# Designing a minibinder for a Nudix hydrolase

The target is a Nudix hydrolase domain-containing protein from Gammaproteobacteria.

Target sequence: MTEFSGCKLALILNGKLLVYKRDFSDSIPFSGMYDLPGGGREGEESPVECVLRELEEEFGLQVSEERLSYCEKYALSSGSYGYFYAAKICEEELNMISFGNEGVSWQMMSIHDYLSKTDSIPHLKERIHKYLERAL

Starting binder, 75 residues: MSSEEIEELAEELNRAADELLFKKDLKLEDFKETYKLYEKHRKALKGSDSPEAKYYLRYIEILLEAVEKPLKALQ

Predicted complex (target, then binder):
């Protein structure tokens, strides 16, 4: 049994990340900030199943697991784990995005802009920095 | 604070942030525990003048604001 709590994904095309702006709600953490695809584990799914399910639910994209080119596993305070993935998409897939109900909006934001904005979720910047050091 | 101590602090901040993003049924206590952790680390960082400490001070202030909103809303 894999012990993990959730996953996030850096989905990239031409130096830009797929990001979304979280809902403006006072009852959620990181309200109105720029987030990445992903979320918490449901049922007995694997980390790969989790991240691909979230991608389909949030953006309507069906991406095969072979597209995941990067994986970072990291410990959580609870003793569980989180997973950070990266994958590349093509223009055709980008044009097929069907944004779900979660969040205000989505966009392809340059990696540079995401890393420099104060309303990008800070720890995801750290995860992206590590990905860039290892992949580039 | 040493660079190693700041790095350990940063990892703790990041782990707590992921916990909040992944947990489905967040309760008031989850936000209280996270707020307490972030405040503890903010106080520790204020005792250092290094550029690294100043960077994480701004970083942690963003995290505190992100947690403070739901704390107020759920009380």
């Amino acid at each position: 049994m894999t012990e993990f709590s959730g996953c996030k994904l850096a989905l990239i095309l031409n130096g830009k990340l797929l990001v979304y702006k979280r809902d403006f709600s006072d009852s959620i953490p990181f309200s109105g900030m720029y987030d990445l695809p992903g979320g918490g584990r449901e049922g007995e799914e694997s980390p790969v199943e989790c991240v691909l399910r979230e991608l389909e639910e949030e953006f309507g994209l069906q991406v095969s697991e072979e597209r995941l080119s990067y994986c970072e596993k990291y410990a959580l305070s609870s003793g569980s784990y989180g997973y950070f993935y990266a994958a590349k998409i093509c223009e055709e897939e980008l044009n097929m995005i069907s944004f779900g109900n979660e969040g205000v909006s989505w966009q392809m934001m340059s990696i540079h802009d995401y890393l420099s904005k104060t309303d990008s979720i800070p720890h995801l910047k750290e995860r992206i920095h590590k990905y860039l050091e290892r992949a580039l | 604070m040493s660079s190693e101590e700041i790095e350990e602090l940063a990892e703790e901040l990041n782990r707590a942030a992921d916990e909040l993003l992944f947990k489905k049924d967040l309760k008031l206590e989850d936000f209280k525990e996270t707020y307490k952790l972030y405040e503890k680390h903010r106080k520790a960082l204020k005792g250092s003048d290094s550029p690294e400490a100043k960077y994480y001070l701004r970083y942690i202030e963003i995290l505190l604001e992100a947690v403070e909103k739901p704390l107020k809303a759920l009380q």

All structures and binding outcomes here are computed predictions, not experimental measurements.

1. Q: Binder Leu21, in helix 1, rests against target Phe30, Ile121 and His123. Does Leu21 to Gln make the predicted association less stable? A: No, it becomes more stable, and this candidate becomes the working design. Gln21 gives up Ile121 but stays against Phe30 and hydrogen-bonds to target Asp35 and His123. The site seems to reward an amide that can pair with its polar groups.

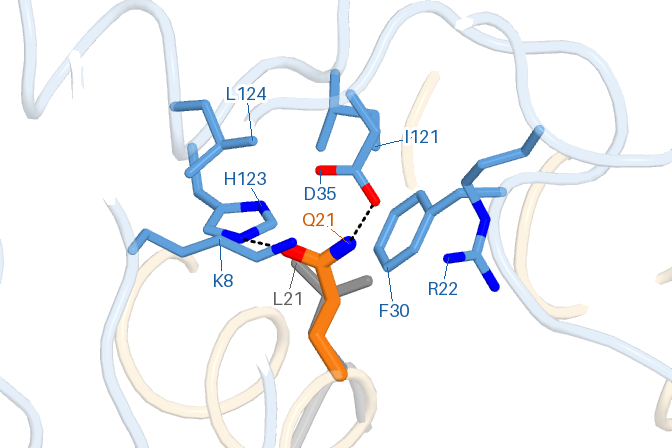
Binder Leu21 to Gln near target Phe30, Asp35 and His123, with the old side chain gray, the new one orange and target residues blue. Here and below, any dashes link polar atoms that lie close in one sampled model; some don't hold up in repeat predictions, and the text doesn't count them.

2. Q: Binder Phe31, in helix 2, lies against target Pro29. In predicted binding, is Phe31 to Tyr an improvement or a regression? A: Neither; it performs on par, and the working design stands. Tyrosine meets the same proline, and its hydroxyl finds no target partner.

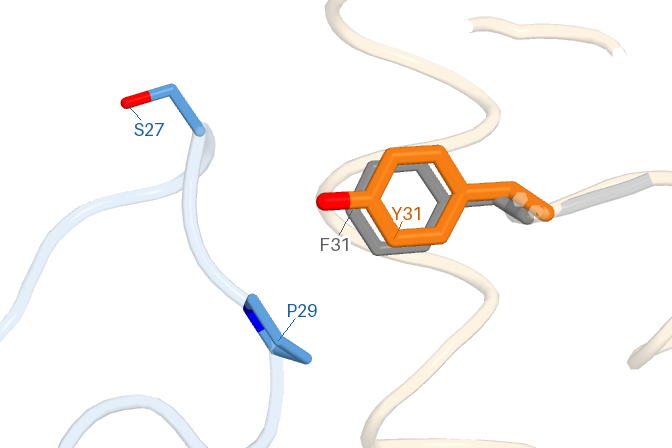
Binder Phe31 to Tyr beside target Ser27 and Pro29.

3. Q: Binder Glu19 touches target Leu76 and hydrogen-bonds to the Ser77–Ser78 loop, while binder Lys69 only grazes target Asp26. Are Glu19 to Gln and Lys69 to Leu likely to harm binding? A: Yes, the pair is predicted to be harmful. Gln19 still bonds to Ser78 but loses Leu76 and the loop's backbone, and Leu69 remains peripheral. A carboxylate may suit that backbone better, though neither substitution is tested alone.

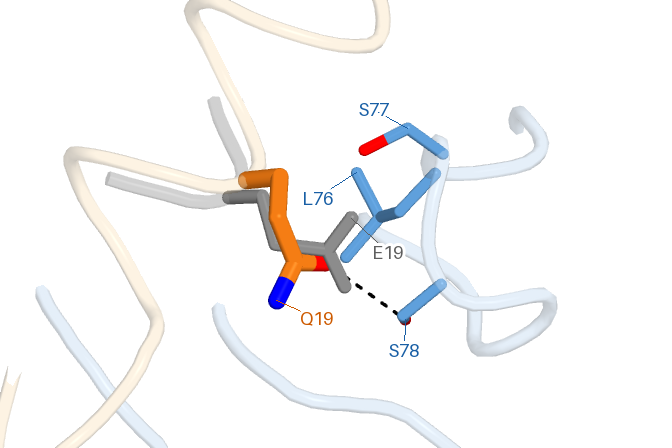
Binder Glu19 to Gln beside target Leu76, Ser77 and Ser78.

4. Q: Binder Asp18 hydrogen-bonds to target Tyr74 and His123 and forms a salt bridge with Arg127; binder Tyr55 hydrogen-bonds to target Glu126. Is the predicted effect of Asp18 to Thr with Tyr55 to His on affinity positive, negative or null? A: Negative. Thr18 merely touches target Tyr74 and Leu76, His55 hardly reaches Glu126, and binder Tyr56 loses its own bond to that glutamate. Either set of polar losses could be responsible.

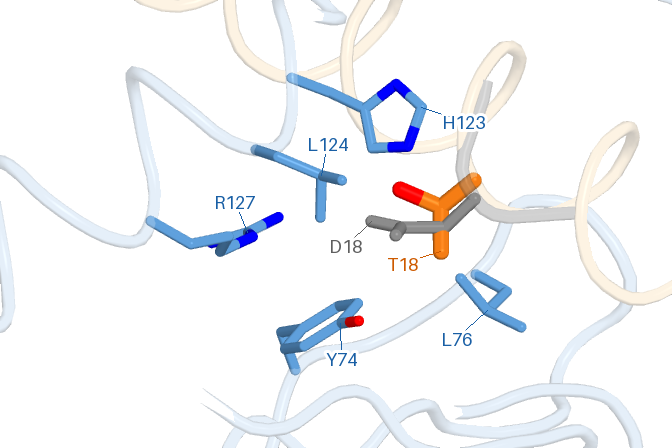
Binder Asp18 to Thr among target Tyr74, Leu76, His123 and Arg127.

5. Q: In helix 1, binder Arg15 leans on target Ala75 and Leu76, and binder Ala17 on target Phe30 and His123. Do Arg15 to Gln and Ala17 to Gly leave predicted affinity intact? A: It actually increases, and both are carried forward. Gln15 adds a hydrogen bond to the Ala75 backbone. Gly17 bonds through its own backbone to His123, although binder Asp18 and Tyr59 lose their bonds to that residue. Removing the methyl may let the helix settle closer, but this candidate cannot apportion the credit.

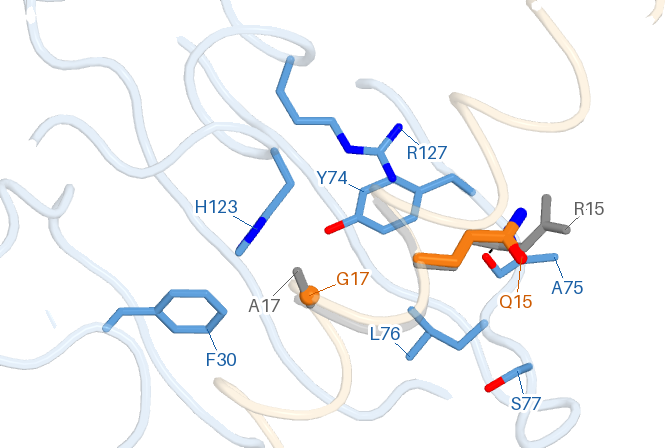
Binder Arg15 to Gln and Ala17 to Gly near target Phe30, Ala75, Leu76 and His123.

6. Q: Binder Tyr56, in helix 3, lies against target Glu126 and hydrogen-bonds to it. Does Tyr56 to Met weaken or strengthen the modelled grip? A: It weakens it greatly. Met56 makes no lasting contact with the target, and binder Ile62 slips off target Thr118. Methionine has no hydroxyl to offer the carboxylate, which suggests that this tyrosine is an anchor.

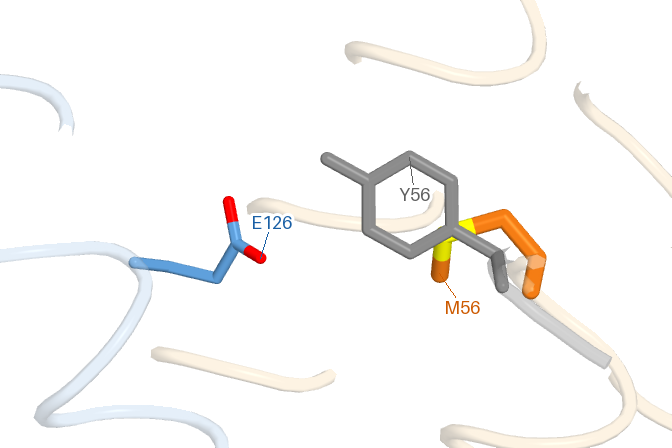
Binder Tyr56 to Met beside target Glu126.

7. Q: Binder Leu20 sits against target Pro29 and Phe30, and binder Leu63 against target Pro122. Do Leu20 to Arg and Leu63 to Phe make the predicted association less stable? A: Yes, far less stable. The binder can no longer be placed reliably, so its new contacts are unknown. A charge and a bulkier ring may fit poorly against these nonpolar surfaces.

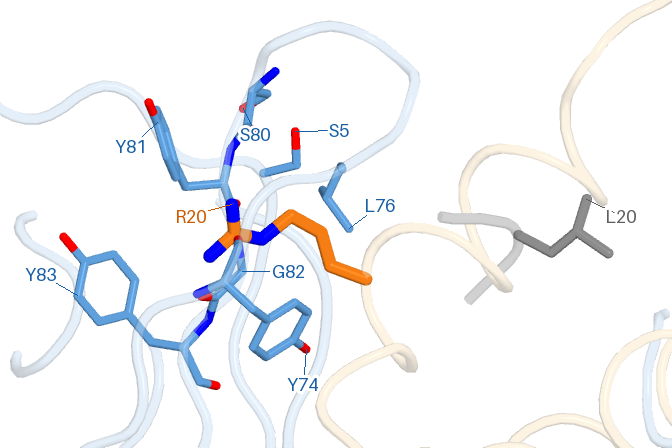
Binder Leu20 to Arg, with the candidate overlaid on the earlier design's pose, shown with target Ser5, Tyr74, Leu76 and Tyr81.

8. Q: Binder Asp18 now hydrogen-bonds to target Tyr74, touches His123 and pairs with Arg127. In predicted binding, is Asp18 to Glu an improvement or a regression? A: Neither, and Asp18 stays. Glu18 preserves the salt bridge, while the Tyr74 hydrogen bond and binder Gly17's bond to His123 disappear. Charge appears to matter more here than exact length.

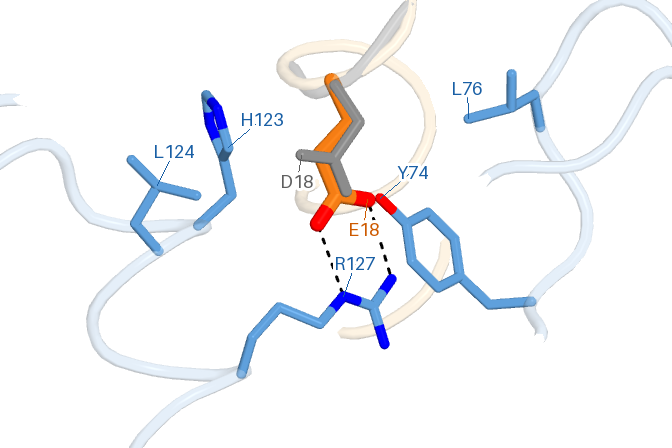
Binder Asp18 to Glu among target Tyr74, His123 and Arg127.

9. Q: Binder Gly17 bonds through its backbone to target His123, and binder Leu63 contacts target Pro122. Are Gly17 to Ala and Leu63 to Pro likely to harm binding? A: Yes, the predicted harm is large. Both still touch their partners, but the backbone bond goes, as does binder Tyr55's bond to target Glu126. Proline may distort helix 3, and the alanine may contribute too.

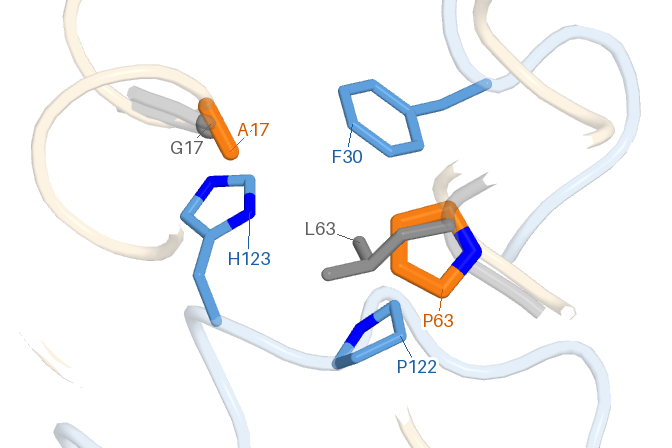
Binder Leu63 to Pro and Gly17 to Ala near target Phe30, Pro122 and His123.

10. Q: Binder Leu26, in a loop, touches target Pro29, and binder Tyr59, in helix 3, lies against target Pro122 and Glu126. Is the predicted effect of Leu26 to Pro with Tyr59 to Met positive, negative or null? A: Positive, and both join the working design. Pro26 leaves the interface, Met59 keeps the tyrosine's partners, and binder Tyr55 settles against Glu126. The contacts do not clearly explain the gain; a stiffer loop or a more adaptable side chain at 59 might.

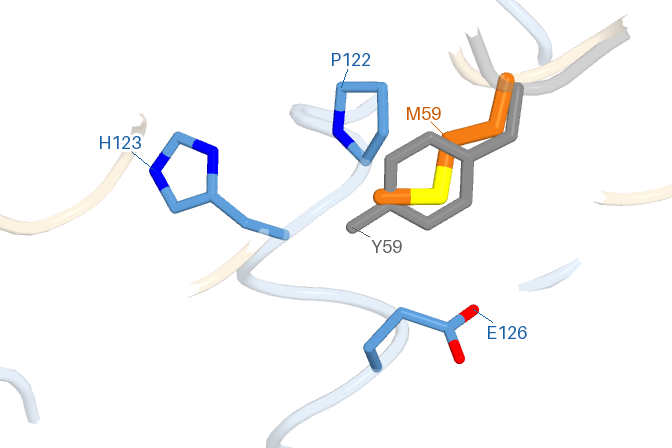
Binder Tyr59 to Met beside target Pro122, His123 and Glu126.

11. Q: Binder Phe31 meets target Pro29, and binder Pro70 nestles against target Ser27, Ile28 and Pro29. Do Phe31 to Gln and Pro70 to Met leave predicted affinity intact? A: No, it drops sharply. Gln31 loses touch with the target, Met70 only brushes Pro29, and binder Leu20 also lets go of it. Uncovering this proline probably costs a valuable nonpolar patch.

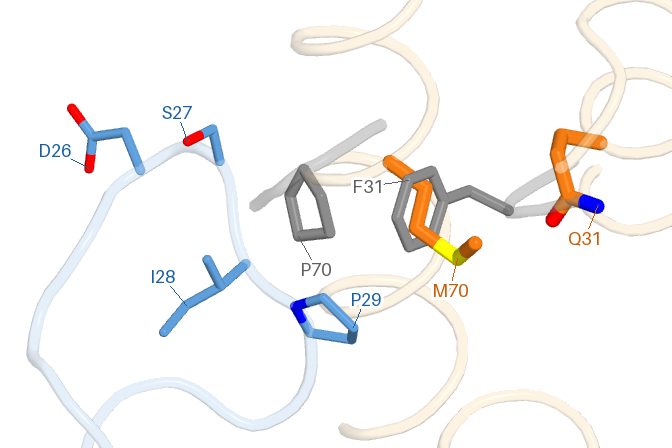
Binder Pro70 to Met and Phe31 to Gln along target Asp26, Ser27, Ile28 and Pro29.

12. Q: Binder Phe22 covers target Ser5, Gly6, Cys7 and Leu76, while binder Pro70 adjoins the target's Ser27–Pro29 loop. Do Phe22 to Leu and Pro70 to Leu weaken or strengthen the modelled grip? A: They weaken it. Leu22 reaches target Gly39 but loses Cys7 and Leu76. Leu70 keeps the loop contacts, yet the backbone bond between binder Ala66 and target Phe30 disappears. Either a smaller side chain at 22 or a reshaped helix 3 could explain the decline.

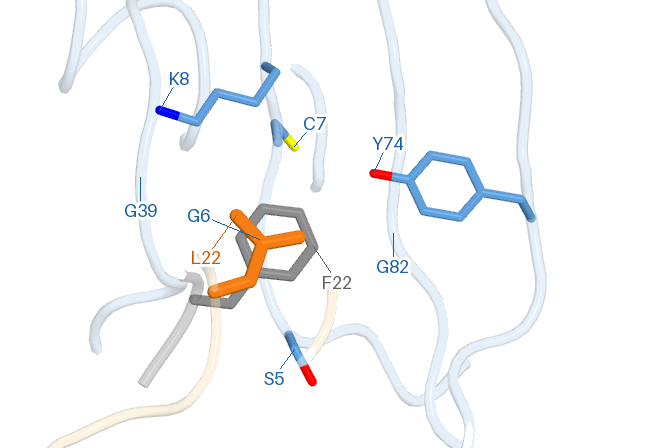
Binder Phe22 to Leu near target Ser5, Gly6, Cys7 and Gly39.

13. Q: Binder Asp18 holds target Tyr74 by a hydrogen bond and Arg127 by a salt bridge. Does Asp18 to Leu make the predicted association less stable? A: Yes, it becomes less stable. Leu18 touches both residues but can make neither bond. Since glutamate is tolerated and the threonine candidate falls back, this site probably wants a negative charge.

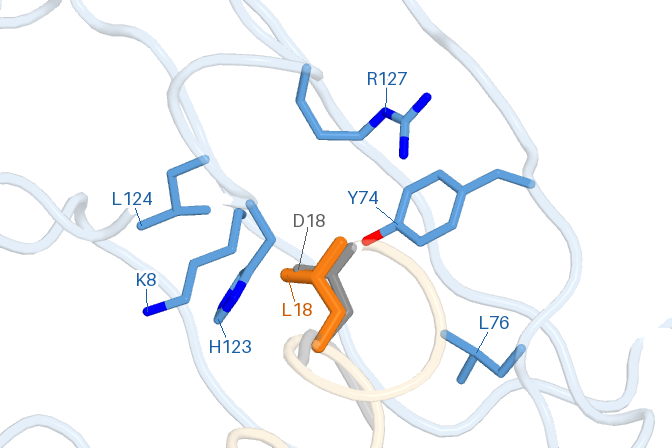
Binder Asp18 to Leu among target Tyr74, His123 and Arg127.

14. Q: Binder Glu11 forms salt bridges with target Arg127 and Lys130, despite sitting near the like-charged Glu72. Binder Ala66 touches target Phe30 and shares a backbone hydrogen bond with it. In predicted binding, is Glu11 to Gln with Ala66 to Val an improvement or a regression? A: A regression. Gln11 disengages, and Val66 gains target Pro29 but loses the backbone bond. Binder Tyr56 also loses its bond to target Glu126. Lost charge pairing and crowding by the branched valine are both plausible causes.

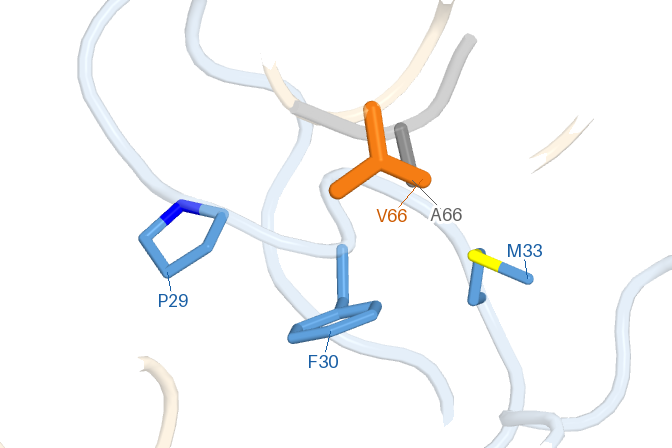
Binder Ala66 to Val beside target Pro29, Phe30 and Met33.

15. Q: Binder Gln21 touches target Phe30 and hydrogen-bonds to Asp35 and His123. Is Gln21 to Leu likely to harm binding? A: Yes, it is predicted to be harmful. Leucine contacts target Lys8, Phe30 and Ile121 but cannot replace the hydrogen bonds. This reversal supports the first candidate's lesson in a changed background.

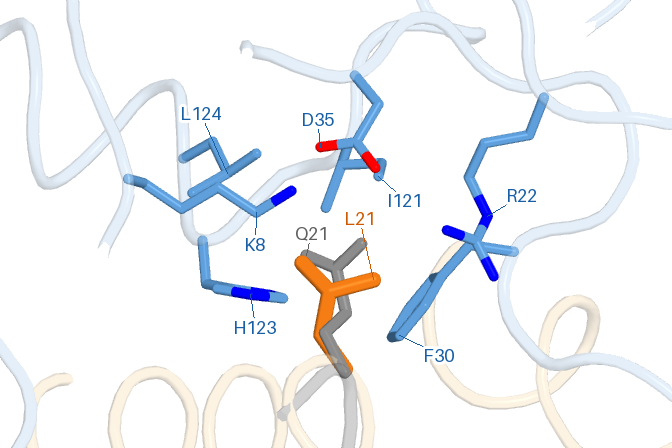
Binder Gln21 to Leu among target Lys8, Phe30, Asp35, Ile121 and His123.

16. Q: Binder Phe31 still rests on target Pro29. In the current working design, is the predicted effect of Phe31 to Tyr positive, negative or null? A: Null, so Phe31 stays. Tyr31 keeps the proline contact, and the loss of binder Ala73's contact with target Asp26 has no evident cost. Either ring seems to serve.

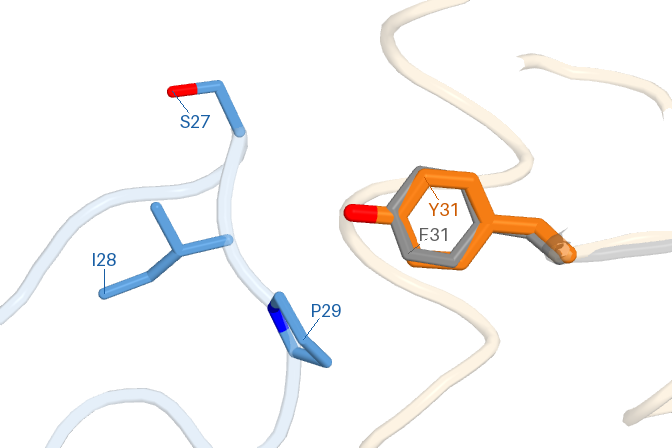
Binder Phe31 to Tyr beside target Ser27, Ile28 and Pro29.

17. Q: Binder Gly17 bonds to target His123, and binder Phe31 touches target Pro29. Do Gly17 to Ala and Phe31 to Tyr leave predicted affinity intact? A: No, it drops. Tyr31 keeps its contact, while Ala17 touches His123 without the backbone bond. Because the tyrosine alone is neutral, the alanine is the likely cause, perhaps by holding the histidine away from the helix.

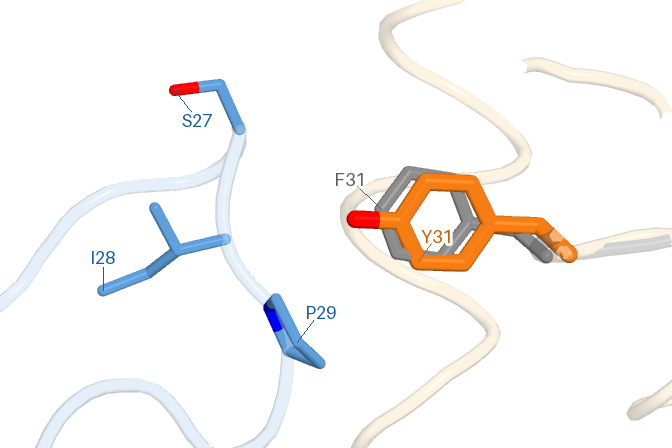
Binder Phe31 to Tyr with target Ser27, Ile28 and Pro29.

18. Q: Binder Asn14 touches target His123 and Glu126, and binder Gln21 hydrogen-bonds to target Asp35 and His123. Do Asn14 to Tyr and Gln21 to Phe weaken or strengthen the modelled grip? A: They weaken it greatly. Tyr14 adds target Pro122, and Phe21 reaches widely, including to target Lys8, Arg22 and Leu124. But Gln21's hydrogen bonds vanish, along with those from binder Gln15, Gly17 and Asp18. The added bulk may push helix 1 out of position, at a cost the extra contact cannot repay.

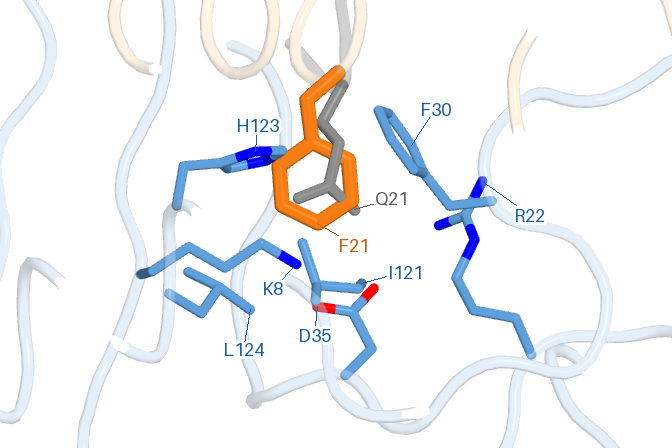
Binder Gln21 to Phe among target Lys8, Arg22, Phe30, Asp35, His123 and Leu124.

19. Q: Binder Gln15 touches target Leu76 and hydrogen-bonds to the Ala75 backbone, while binder Lys24, in a loop, has no lasting target partner. Do Gln15 to Val and Lys24 to Asn make the predicted association less stable? A: No, stability is about the same, and neither is kept. Val15 retains only Leu76, while Asn24 bonds to the backbone of target Arg41. The changes may offset each other, or both may matter little.

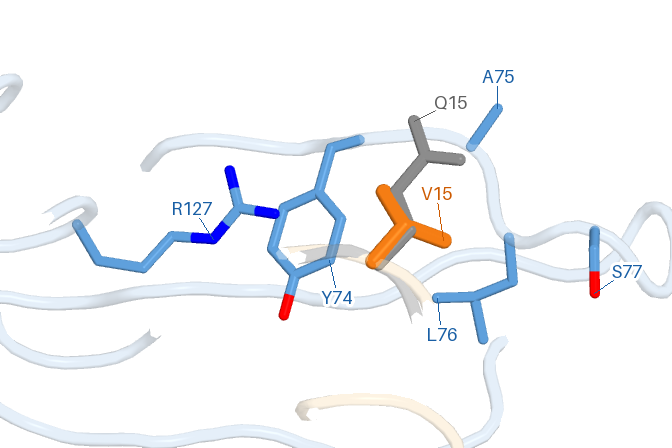
Binder Gln15 to Val near target Ala75, Leu76 and Ser77.

The best design overall is the tenth candidate, which carries Arg15 to Gln, Ala17 to Gly, Leu21 to Gln, Leu26 to Pro and Tyr59 to Met. It is predicted to bind far better than the starting binder, with a confidently modelled interface.

Final sequence: MSSEEIEELAEELNQAGDELQFKKDPKLEDFKETYKLYEKHRKALKGSDSPEAKYYLRMIEILLEAVEKPLKALQ

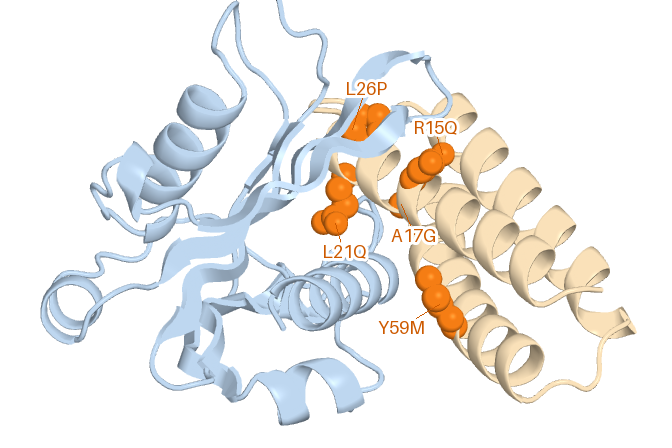
The final complex, with the target pale blue, the binder pale orange and side chains that differ from the start as orange spheres.

For this target, the predictions favor well-placed polar groups on the binder's helix 1: an amide at 21 for target Asp35 and His123, an acid at 18 for target Arg127, and glycine at 17 beside His123. On helix 3, they strongly favor Tyr56 opposite target Glu126. Evidence from paired substitutions also supports keeping binder Glu11, Glu19 and Tyr55 as polar partners, and Phe22 over the target's Ser5–Cys7 stretch.

Around target Pro29, Phe30 and Pro122, the predictions favor snug nonpolar cover from binder Leu20, Met59, Leu63, Ala66 and Pro70, with either aromatic ring tried at 31, though most of these are tested only in pairs. They argue against replacing the key polar groups with hydrophobic ones, adding bulk near target His123, and disturbing Leu63 in helix 3.